The target is the phosphatase NudJ from Gammaproteobacteria.

Target sequence: MTVKARYKPNVTVVCIIHAVSEDKYLLVEEWIDGEQRFNQPAGHLEANESLIQACEREVFEETGLQLKPQGLVGIYQFSANQDLAFVRFTFLVQVDTLLTPKPQDADIHAAHWLSFEQIAAKAHQLRSPLVLDCLNDYRKQLQQGLIHSLELLNSQRL

Starting nanobody sequence: QVQLVESGGGLVQPGGSLRLSCAASGFTFSKYIMTWVRQAPGKGPEWIATIFKSGSTWYDDSTKGRFTISRDNAKNTLYLQMTSLKPEDTALYYCAKHGGLTGSSFILVIDYRGPGTQVTVSS

Predicted structure:
Amino acid sequence: MTVKARYKPNVTVVCIIHAVSEDKYLLVEEWIDGEQRFNQPAGHLEANESLIQACEREVFEETGLQLKPQGLVGIYQFSANQDLAFVRFTFLVQVDTLLTPKPQDADIHAAHWLSFEQIAAKAHQLRSPLVLDCLNDYRKQLQQGLIHSLELLNSQRL
Amino acid sequence: QVQLVESGGGLVQPGGSLRLSCAASGFTFSKYIMTWVRQAPGKGPEWIATIFKSGSTWYDDSTKGRFTISRDNAKNTLYLQMTSLKPEDTALYYCAKHGGLTGSSFILVIDYRGPGTQVTVSS
């Protein structure tokens, strides 16, 4: 009898945090192999939590902010290589003001409120192309009223 | 009472320019995100450009590089500078005010718009 291993992509959550009046986004800075890398607050789904709970947890750990997702921008499937694949859920939080972040995770060097233009200027320092891709999708979707309701996410059977 | 009154429309030849204005009253203009929307006959509304409190601007791809949104908070006035106009730009152009976080929790919901100003691009 042979048992085949199932494909098990990493499930991650990402949160676009938009201070709408100022038109700025909250990004986190890490130093990876001696280089600055920027991302939205993000991390892996852990056992015994919903996707929404994972989003809230990662935002708190990486920014110190207690924020609740308001919508879903998209679900991004991608592979970094043959052995490293992801299903990435990108959430949205809109806030009125530039809230002061206080990262709780020692791996986060700082959190920054950046304009879209500042983020685009950092393209070679982003953790992945998806950092800009999801922002472009969000900005287009918001204009078109196409941000998805969180009601499509059901975790009642965890 | 919120009031938005657009002006500056008219008949213009292809390749021409127009500057639209929107006079705002009845609210603290500088606190709100403002948008230009257009509607051609028989079509749904089409978002054109948005300007934020910070002065940051978003543009629809079809008009990017040709249209410029701006605001003058001292005069409570929103502007749309249009250049390189094409016949497909013919539409009724509306000034719109966004609300704050209400209901759906999304700030870019339009809560008021003006009667519009007609732009006609024809030979």
């Amino acid at each position: 009898m042979t048992v085949k291993a199932r494909y098990k992509p990493n499930v991650t959550v990402v949160c676009i945090i938009h201070a709408v009046s100022e038109d700025k986004y909250l990004l986190v800075e890490e130093w990876i192999d001696g280089e600055q890398r920027f991302n939205q607050p993000a991390g892996h789904l852990e056992a015994n939590e919903s996707l929404i709970q994972a989003c809230e947890r990662e935002v708190f750990e990486e920014t110190g902010l207690q924020l609740k997702p308001q919508g879903l921008v998209g679900i991004y499937q991608f592979s970094a290589n043959q052995d490293l694949a992801f299903v990435r859920f990108t959430f949205l939080v809109q806030v009125d003001t530039l809230l002061t972040p206080k990262p709780q995770d020692a791996d986060i060097h700082a959190a920054h409120w950046l304009s879209f233009e500042q983020i685009a200027a950092k393209a070679h320092q982003l953790r992945s192309p998806l950092v800009l891709d999801c922002l472009n999708d969000y900005r287009k979707q918001l204009q078109q009223g196409l941000i998805h309701s969180l009601e499509l996410l059901n975790s009642q059977r965890l | 009472q919120v009031q938005l009154v657009e002006s500056g429309g008219g008949l213009v030849q292809p390749g021409g320019s127009l500057r639209l204005s929107c006079a705002a009253s009845g609210f603290t203009f500088s606190k709100y995100i403002m948008t230009w929307v257009r509607q051609a006959p028989g079509k749904g509304p089409e978002w054109i450009a948005t300007i934020f409190k910070s002065g940051s601007t978003w543009y629809d791809d079809s008009t990017k590089g040709r249209f410029t949104i701006s605001r003058d908070n001292a005069k409570n006035t929103l502007y749309l500078q249009m250049t390189s106009l094409k016949p497909e730009d013919t539409a009724l152009y509306y000034c719109a005010k966004h609300g704050g976080l209400t209901g759906s929790s999304f700030i870019l919901v339009i809560d008021y718009r003006g009667p519009g100003t007609q732009v006609t691009v024809s030979s």

All structures and binding outcomes described here are computed predictions, and none has been measured.

The first design makes the CDR2 edits S54K, T57S and W58F, which are expected to hurt badly. In the starting nanobody, Trp58 lies against the target's His18, Asp23, Arg139, Leu142 and Gln143 and hydrogen-bonds to Asp23. The binder's Ser54 bonds to the target backbone at Ser21 and Glu22, while its Thr57 only grazes the target's Arg139. Phenylalanine has a smaller ring than tryptophan and no side-chain donor, which may matter, but the variant cannot be placed reliably on the target. The starting nanobody remains the current lead.

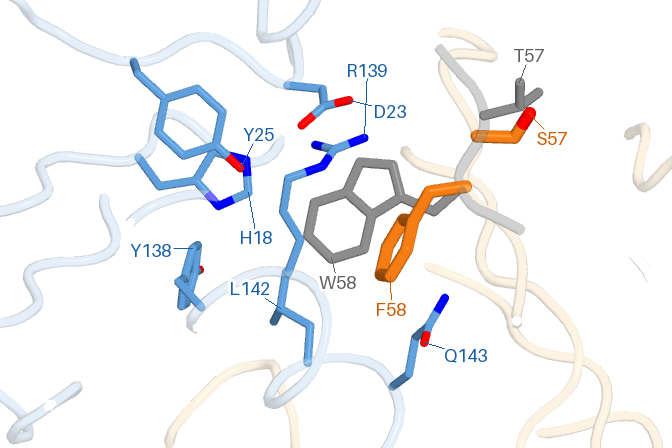
W58F and T57S, with old side chains in gray, new ones in orange, and target residues including His18, Asp23 and Arg139 in blue. Only one of the repeated predictions is pictured each time, with dashes for its possible hydrogen bonds; the text counts only contacts that most of the models share.

Y32H in CDR1, with G99A and V109K in CDR3, is expected to make little difference. None of these binder positions holds a steady contact with the target before or after the change, which probably explains the tolerance. The edits are not kept.

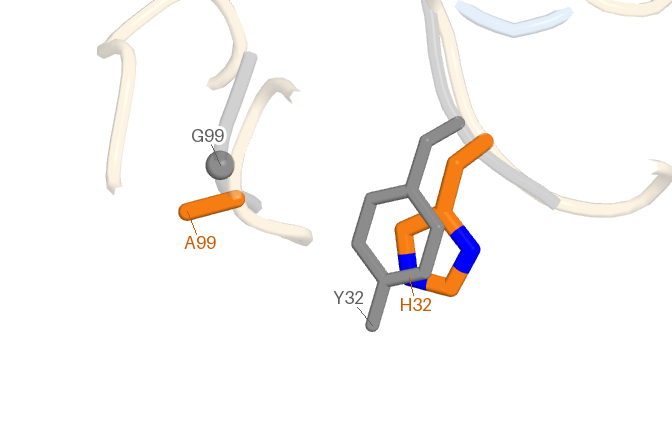
Y32H and G99A, with no target residue near enough to draw.

Combining K53H, L101N and F106V is expected to hurt severely. The current lead's Lys53 forms a backbone hydrogen bond with the target's Ser21, and its Leu101 rests on the target's Asp96. Binder Phe106 covers the target's Gln70, Leu92, Gln94 and Ile147. With CDR2 and CDR3 contacts altered together and no dependable model of the complex, the loss cannot be assigned to one edit.

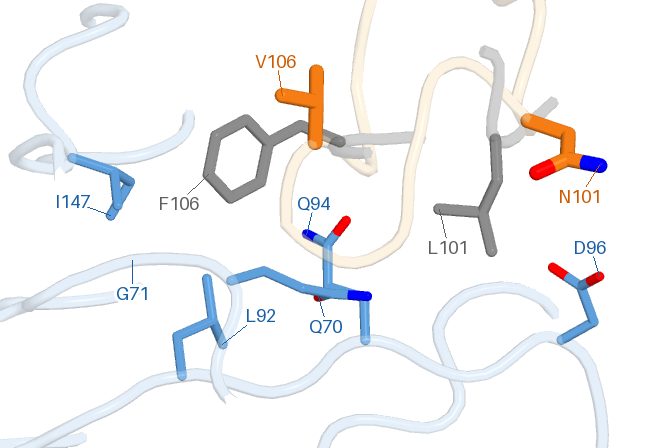
F106V and L101N, laid onto the current lead's pose near the target's Gln70, Leu92, Gln94, Asp96 and Ile147.

The next design carries I33L, W58G and I107R, a set expected to hurt greatly. Both binder isoleucines touch the target's Val20, and the backbone of Ile107 bonds to the target's Gln94. Arginine brings a charge toward that nonpolar valine, while glycine removes the whole ring of binder Trp58. Either could explain why no convincing binding mode emerges.

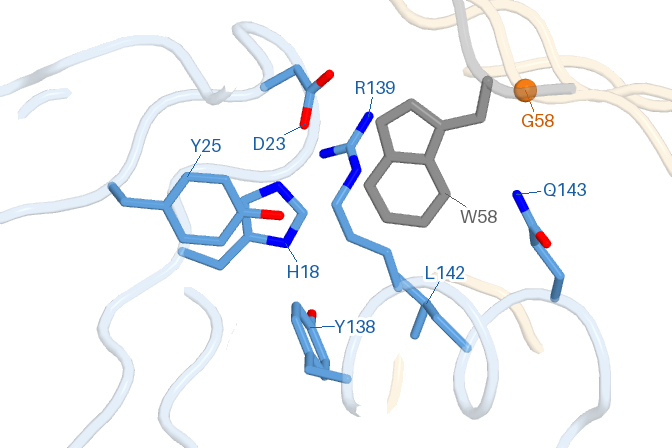
W58G beside the target's His18, Asp23, Arg139, Leu142 and Gln143.

S54Y, W58Y and I107Y together are expected to hurt a great deal. Tyrosine keeps binder position 58 aromatic, but its hydroxyl sits differently from the indole NH and may miss the target's Asp23. The other tyrosines add bulk where the binder approaches the target loop from Val20 to Glu22. The modelled complex is too uncertain to separate these effects.

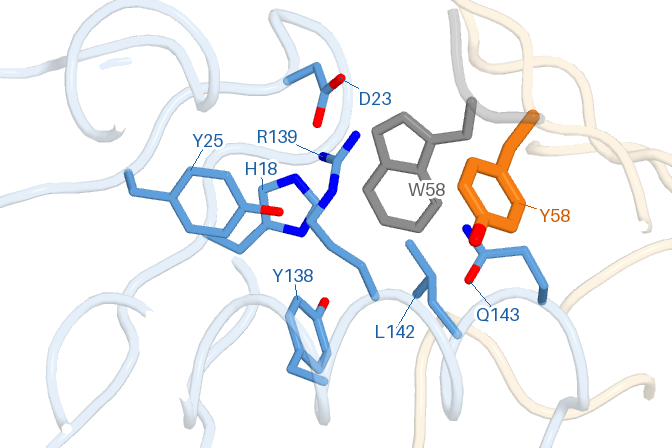
W58Y with the target's His18, Asp23, Tyr25 and Arg139.

With K53D, S54R and S56Y, the change is expected to hurt sharply. In the current lead, Ser54 and Ser56 hydrogen-bond to the target stretch from Ser21 to Asp23. Arginine and tyrosine may be too large for so close a fit, and binder Asp53 would bring negative charge toward the target's acidic Glu22 and Asp23. No trustworthy placement is available to confirm this.

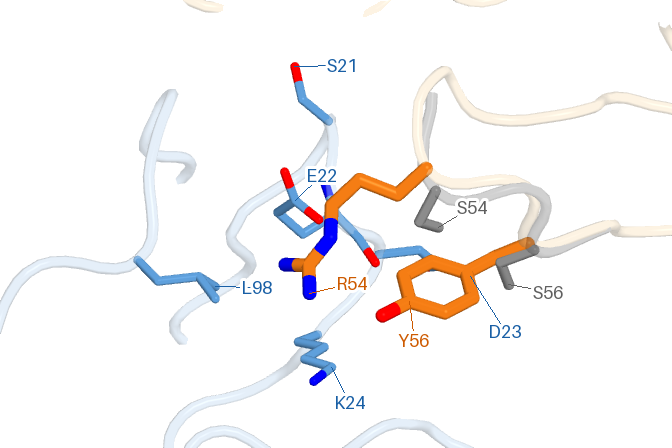
S54R and S56Y, superimposed on the current lead's pose beside the target's Ser21, Glu22 and Asp23.

Another design pairs K53T with I107W and L108H, and these edits are expected to hurt heavily. Binder Ile107 and Leu108 both lean on the target's Val20, and Leu108 also reaches the target's Leu142. A bulky indole and a polar imidazole plausibly suit this aliphatic patch less well, though the variant's position is unresolved and K53T may contribute.

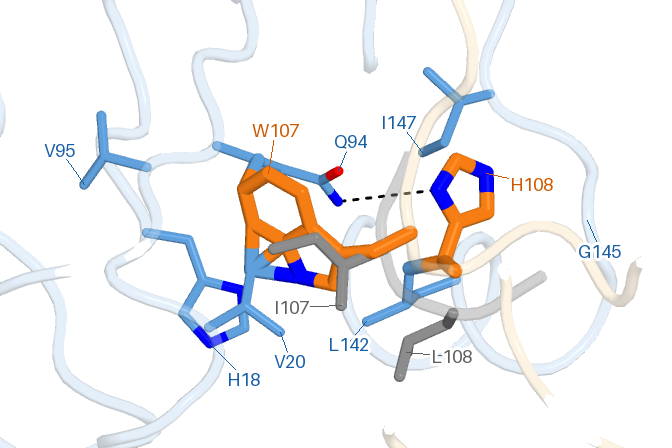
I107W and L108H near the target's Val20, Gln94, Leu142 and Ile147.

The edits K53H, S56H and W58Q are expected to hurt markedly. Binder Ser56 and Trp58 each hydrogen-bond to the target's Asp23, and this design replaces both. Histidine and glutamine can also donate hydrogen bonds, yet no settled arrangement appears, suggesting that geometry and ring packing matter as well as having a donor.

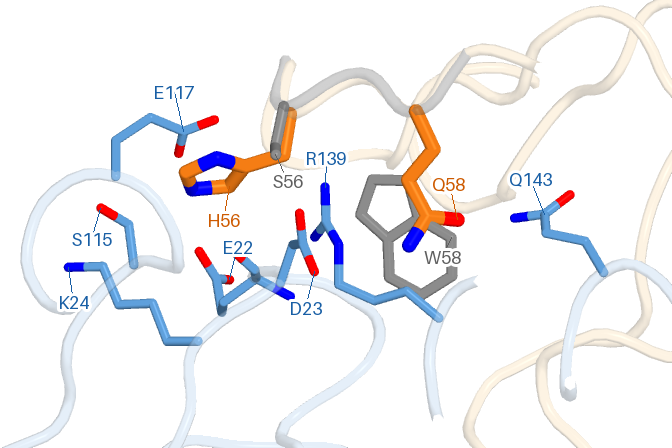
W58Q and S56H, laid onto the current lead's pose near the target's Glu22, Asp23, Arg139 and Gln143.

S105R with V109K is expected to leave binding about the same. Binder Ser105 only brushes the target's Gln94, and neither new side chain finds a lasting partner. The binder's Phe106 picks up a contact with the target's Gly71 to no evident benefit, so the current lead is unchanged.

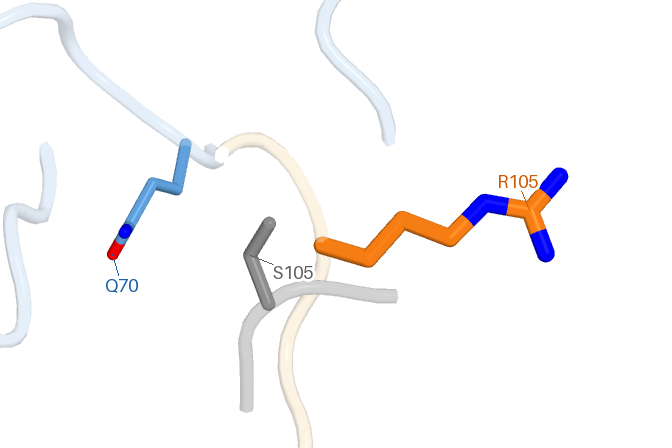
S105R and the target's Gln70.

Making W58G alongside G103T is expected to hurt badly. Binder Gly103 has no stable target contact, whereas Trp58 bridges the target's strand residues His18 and Asp23 and the helix bearing Arg139, Leu142 and Gln143. Losing that bridge is the likelier reason the variant finds no reliable position, although threonine could also restrict the shape of CDR3.

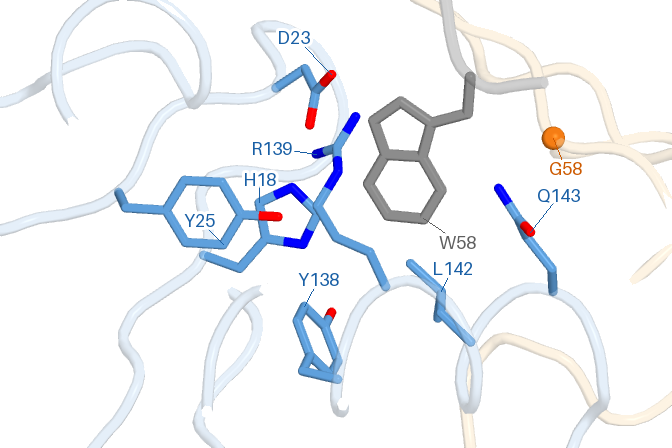
W58G among the target's His18, Asp23, Tyr138, Arg139 and Gln143.

A design with W58Y, S105G and F106G follows, and the combination is expected to hurt severely. It shrinks the ring at binder position 58, strips away the phenyl group that lies on the target's Leu92 and Ile147, and puts adjacent glycines in CDR3, which may loosen the loop. Without a credible complex, their shares of the loss are unknown.

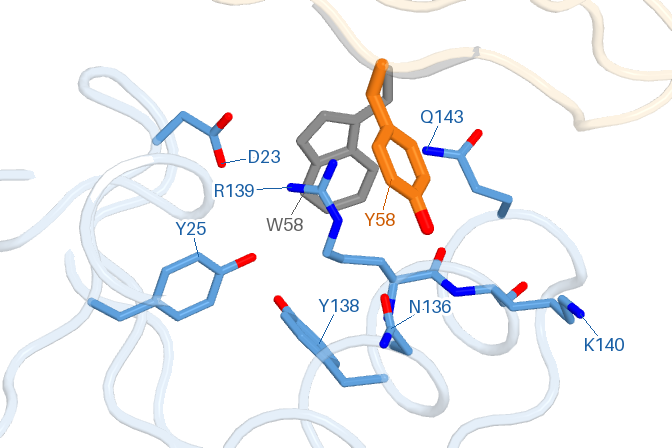
W58Y, overlaid on the current lead's pose with the target's Asp23, Tyr25, Arg139 and Gln143.

Taken as a pair, W58G and I107R are expected to hurt greatly. This repeats an earlier design without I33L, and again the binder has no clear placement, so I33L is not needed for the damage. The missing ring near the target's Asp23 and the new charge near its Val20 both remain possible causes.

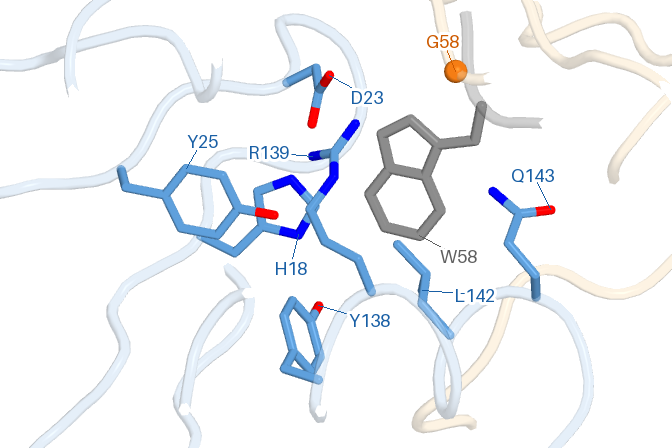
W58G facing the target's Asp23, Tyr25, Leu142 and Gln143.

T50S plus W58S is likewise expected to hurt by a wide margin. Binder Thr50 makes only glancing contact with the target's Gln143, and serine is a conservative replacement. At binder position 58, serine offers a hydroxyl but little of tryptophan's reach or surface, which may be why the complex is poorly defined. The starting nanobody is still the current lead.

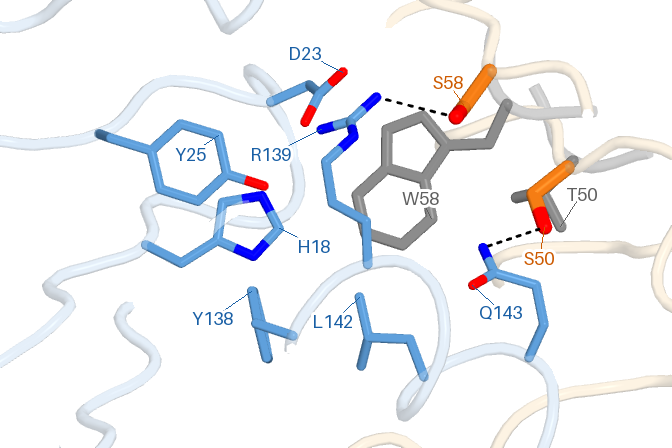
W58S and T50S with the target's His18, Asp23, Arg139 and Gln143.

The next design combines G99A, F106G and V109K, which are expected to help greatly. Binder Ala99 and Lys109 make no steady target contact, like the residues they replace. Gly106 merely skims the target's Gln70 and Gln94, giving up the phenylalanine's packing.

The gains appear at neighbouring positions. Binder Leu101 now meets the target's Val20, and binder Ile107 moves from that valine to the target's Gln70. The backbone hydrogen bond to the target's Gln94 passes from binder Ile107 to Leu108, while binder Lys53 loses its backbone bond to the target's Ser21.

One reading is that a small, flexible residue at 106 lets CDR3 settle differently. However, F106G is never tested alone. It also appears in the much poorer design with W58Y and S105G, and G99A and V109K, though part of a neutral design earlier, may cooperate with it here. All three edits carry forward as the current lead.

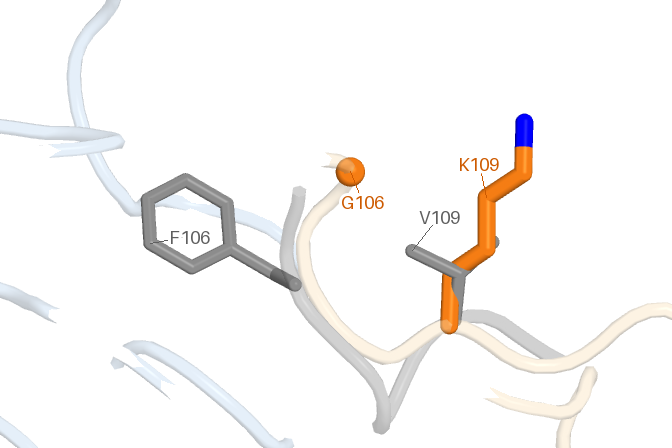
F106G and V109K, with the old binder laid onto the new pose and no target residue near enough to draw.

Adding K31D in CDR1 and G100L in CDR3 is expected to help. Neither position contacts the target steadily, before or after. Elsewhere, the backbone of binder Gly106 gains a hydrogen bond to the target's Gln70, and binder Ile107 now rests against the target's Gln94. Leucine might narrow the shapes open to CDR3, or the charge reversal might act at a distance, but the contacts do not show which edit matters. Both are kept.

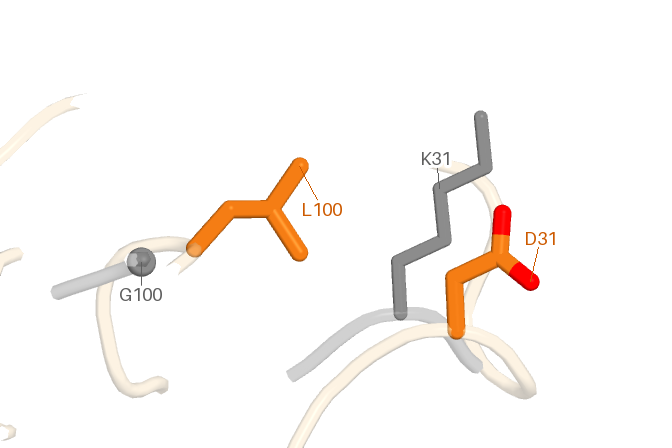
K31D and G100L, with no target residue close enough to show.

This last design is the best overall. It carries K31D, G99A, G100L, F106G and V109K, has a confidently modelled interface, and is predicted to bind far better than the starting nanobody.

Final sequence: QVQLVESGGGLVQPGGSLRLSCAASGFTFSDYIMTWVRQAPGKGPEWIATIFKSGSTWYDDSTKGRFTISRDNAKNTLYLQMTSLKPEDTALYYCAKHALLTGSSGILKIDYRGPGTQVTVSS

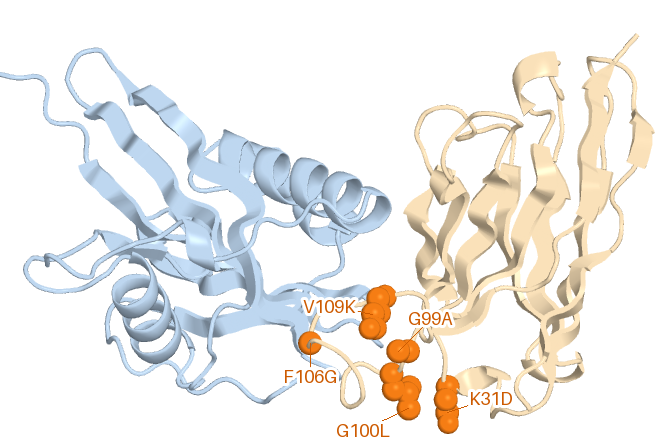
The final complex, with the target in pale blue, the binder in pale orange, and side chains that differ from the start as orange spheres.

The predictions favor a binder that keeps its CDR2 contacts. Position 58 appears to need tryptophan, whose broad ring spans the target's His18, Arg139, Leu142 and Gln143 while hydrogen-bonding to its Asp23. Every design that replaces it fares far worse, even with another aromatic, although each also carries other edits. Small polar serines at binder positions 54 and 56 suit the target's Ser21 to Asp23 stretch. Around them, binder Phe52 lies on the target's His18 and Asp23, and binder Ile33, Trp47 and Lys53 meet the target's Val20, Gln143 and Ser21, respectively.

In CDR3, the favored arrangement has aliphatic residues at 101, 107 and 108, with glycine at 106 alongside Ala99 and Lys109. Binder Leu101 covers the target's Val20 and Gln94 to Asp96. Binder Ile107 lies on the target's Gln70 and Gln94, which also hydrogen-bond to the binder backbone at Gly106 and Leu108, respectively. The combinations to avoid are those that shrink Trp58, enlarge Ser54 or Ser56, or put charged or aromatic side chains at 107 or 108. Binder positions without steady target contact, such as 31, 99, 100 and 109, offer more room for change.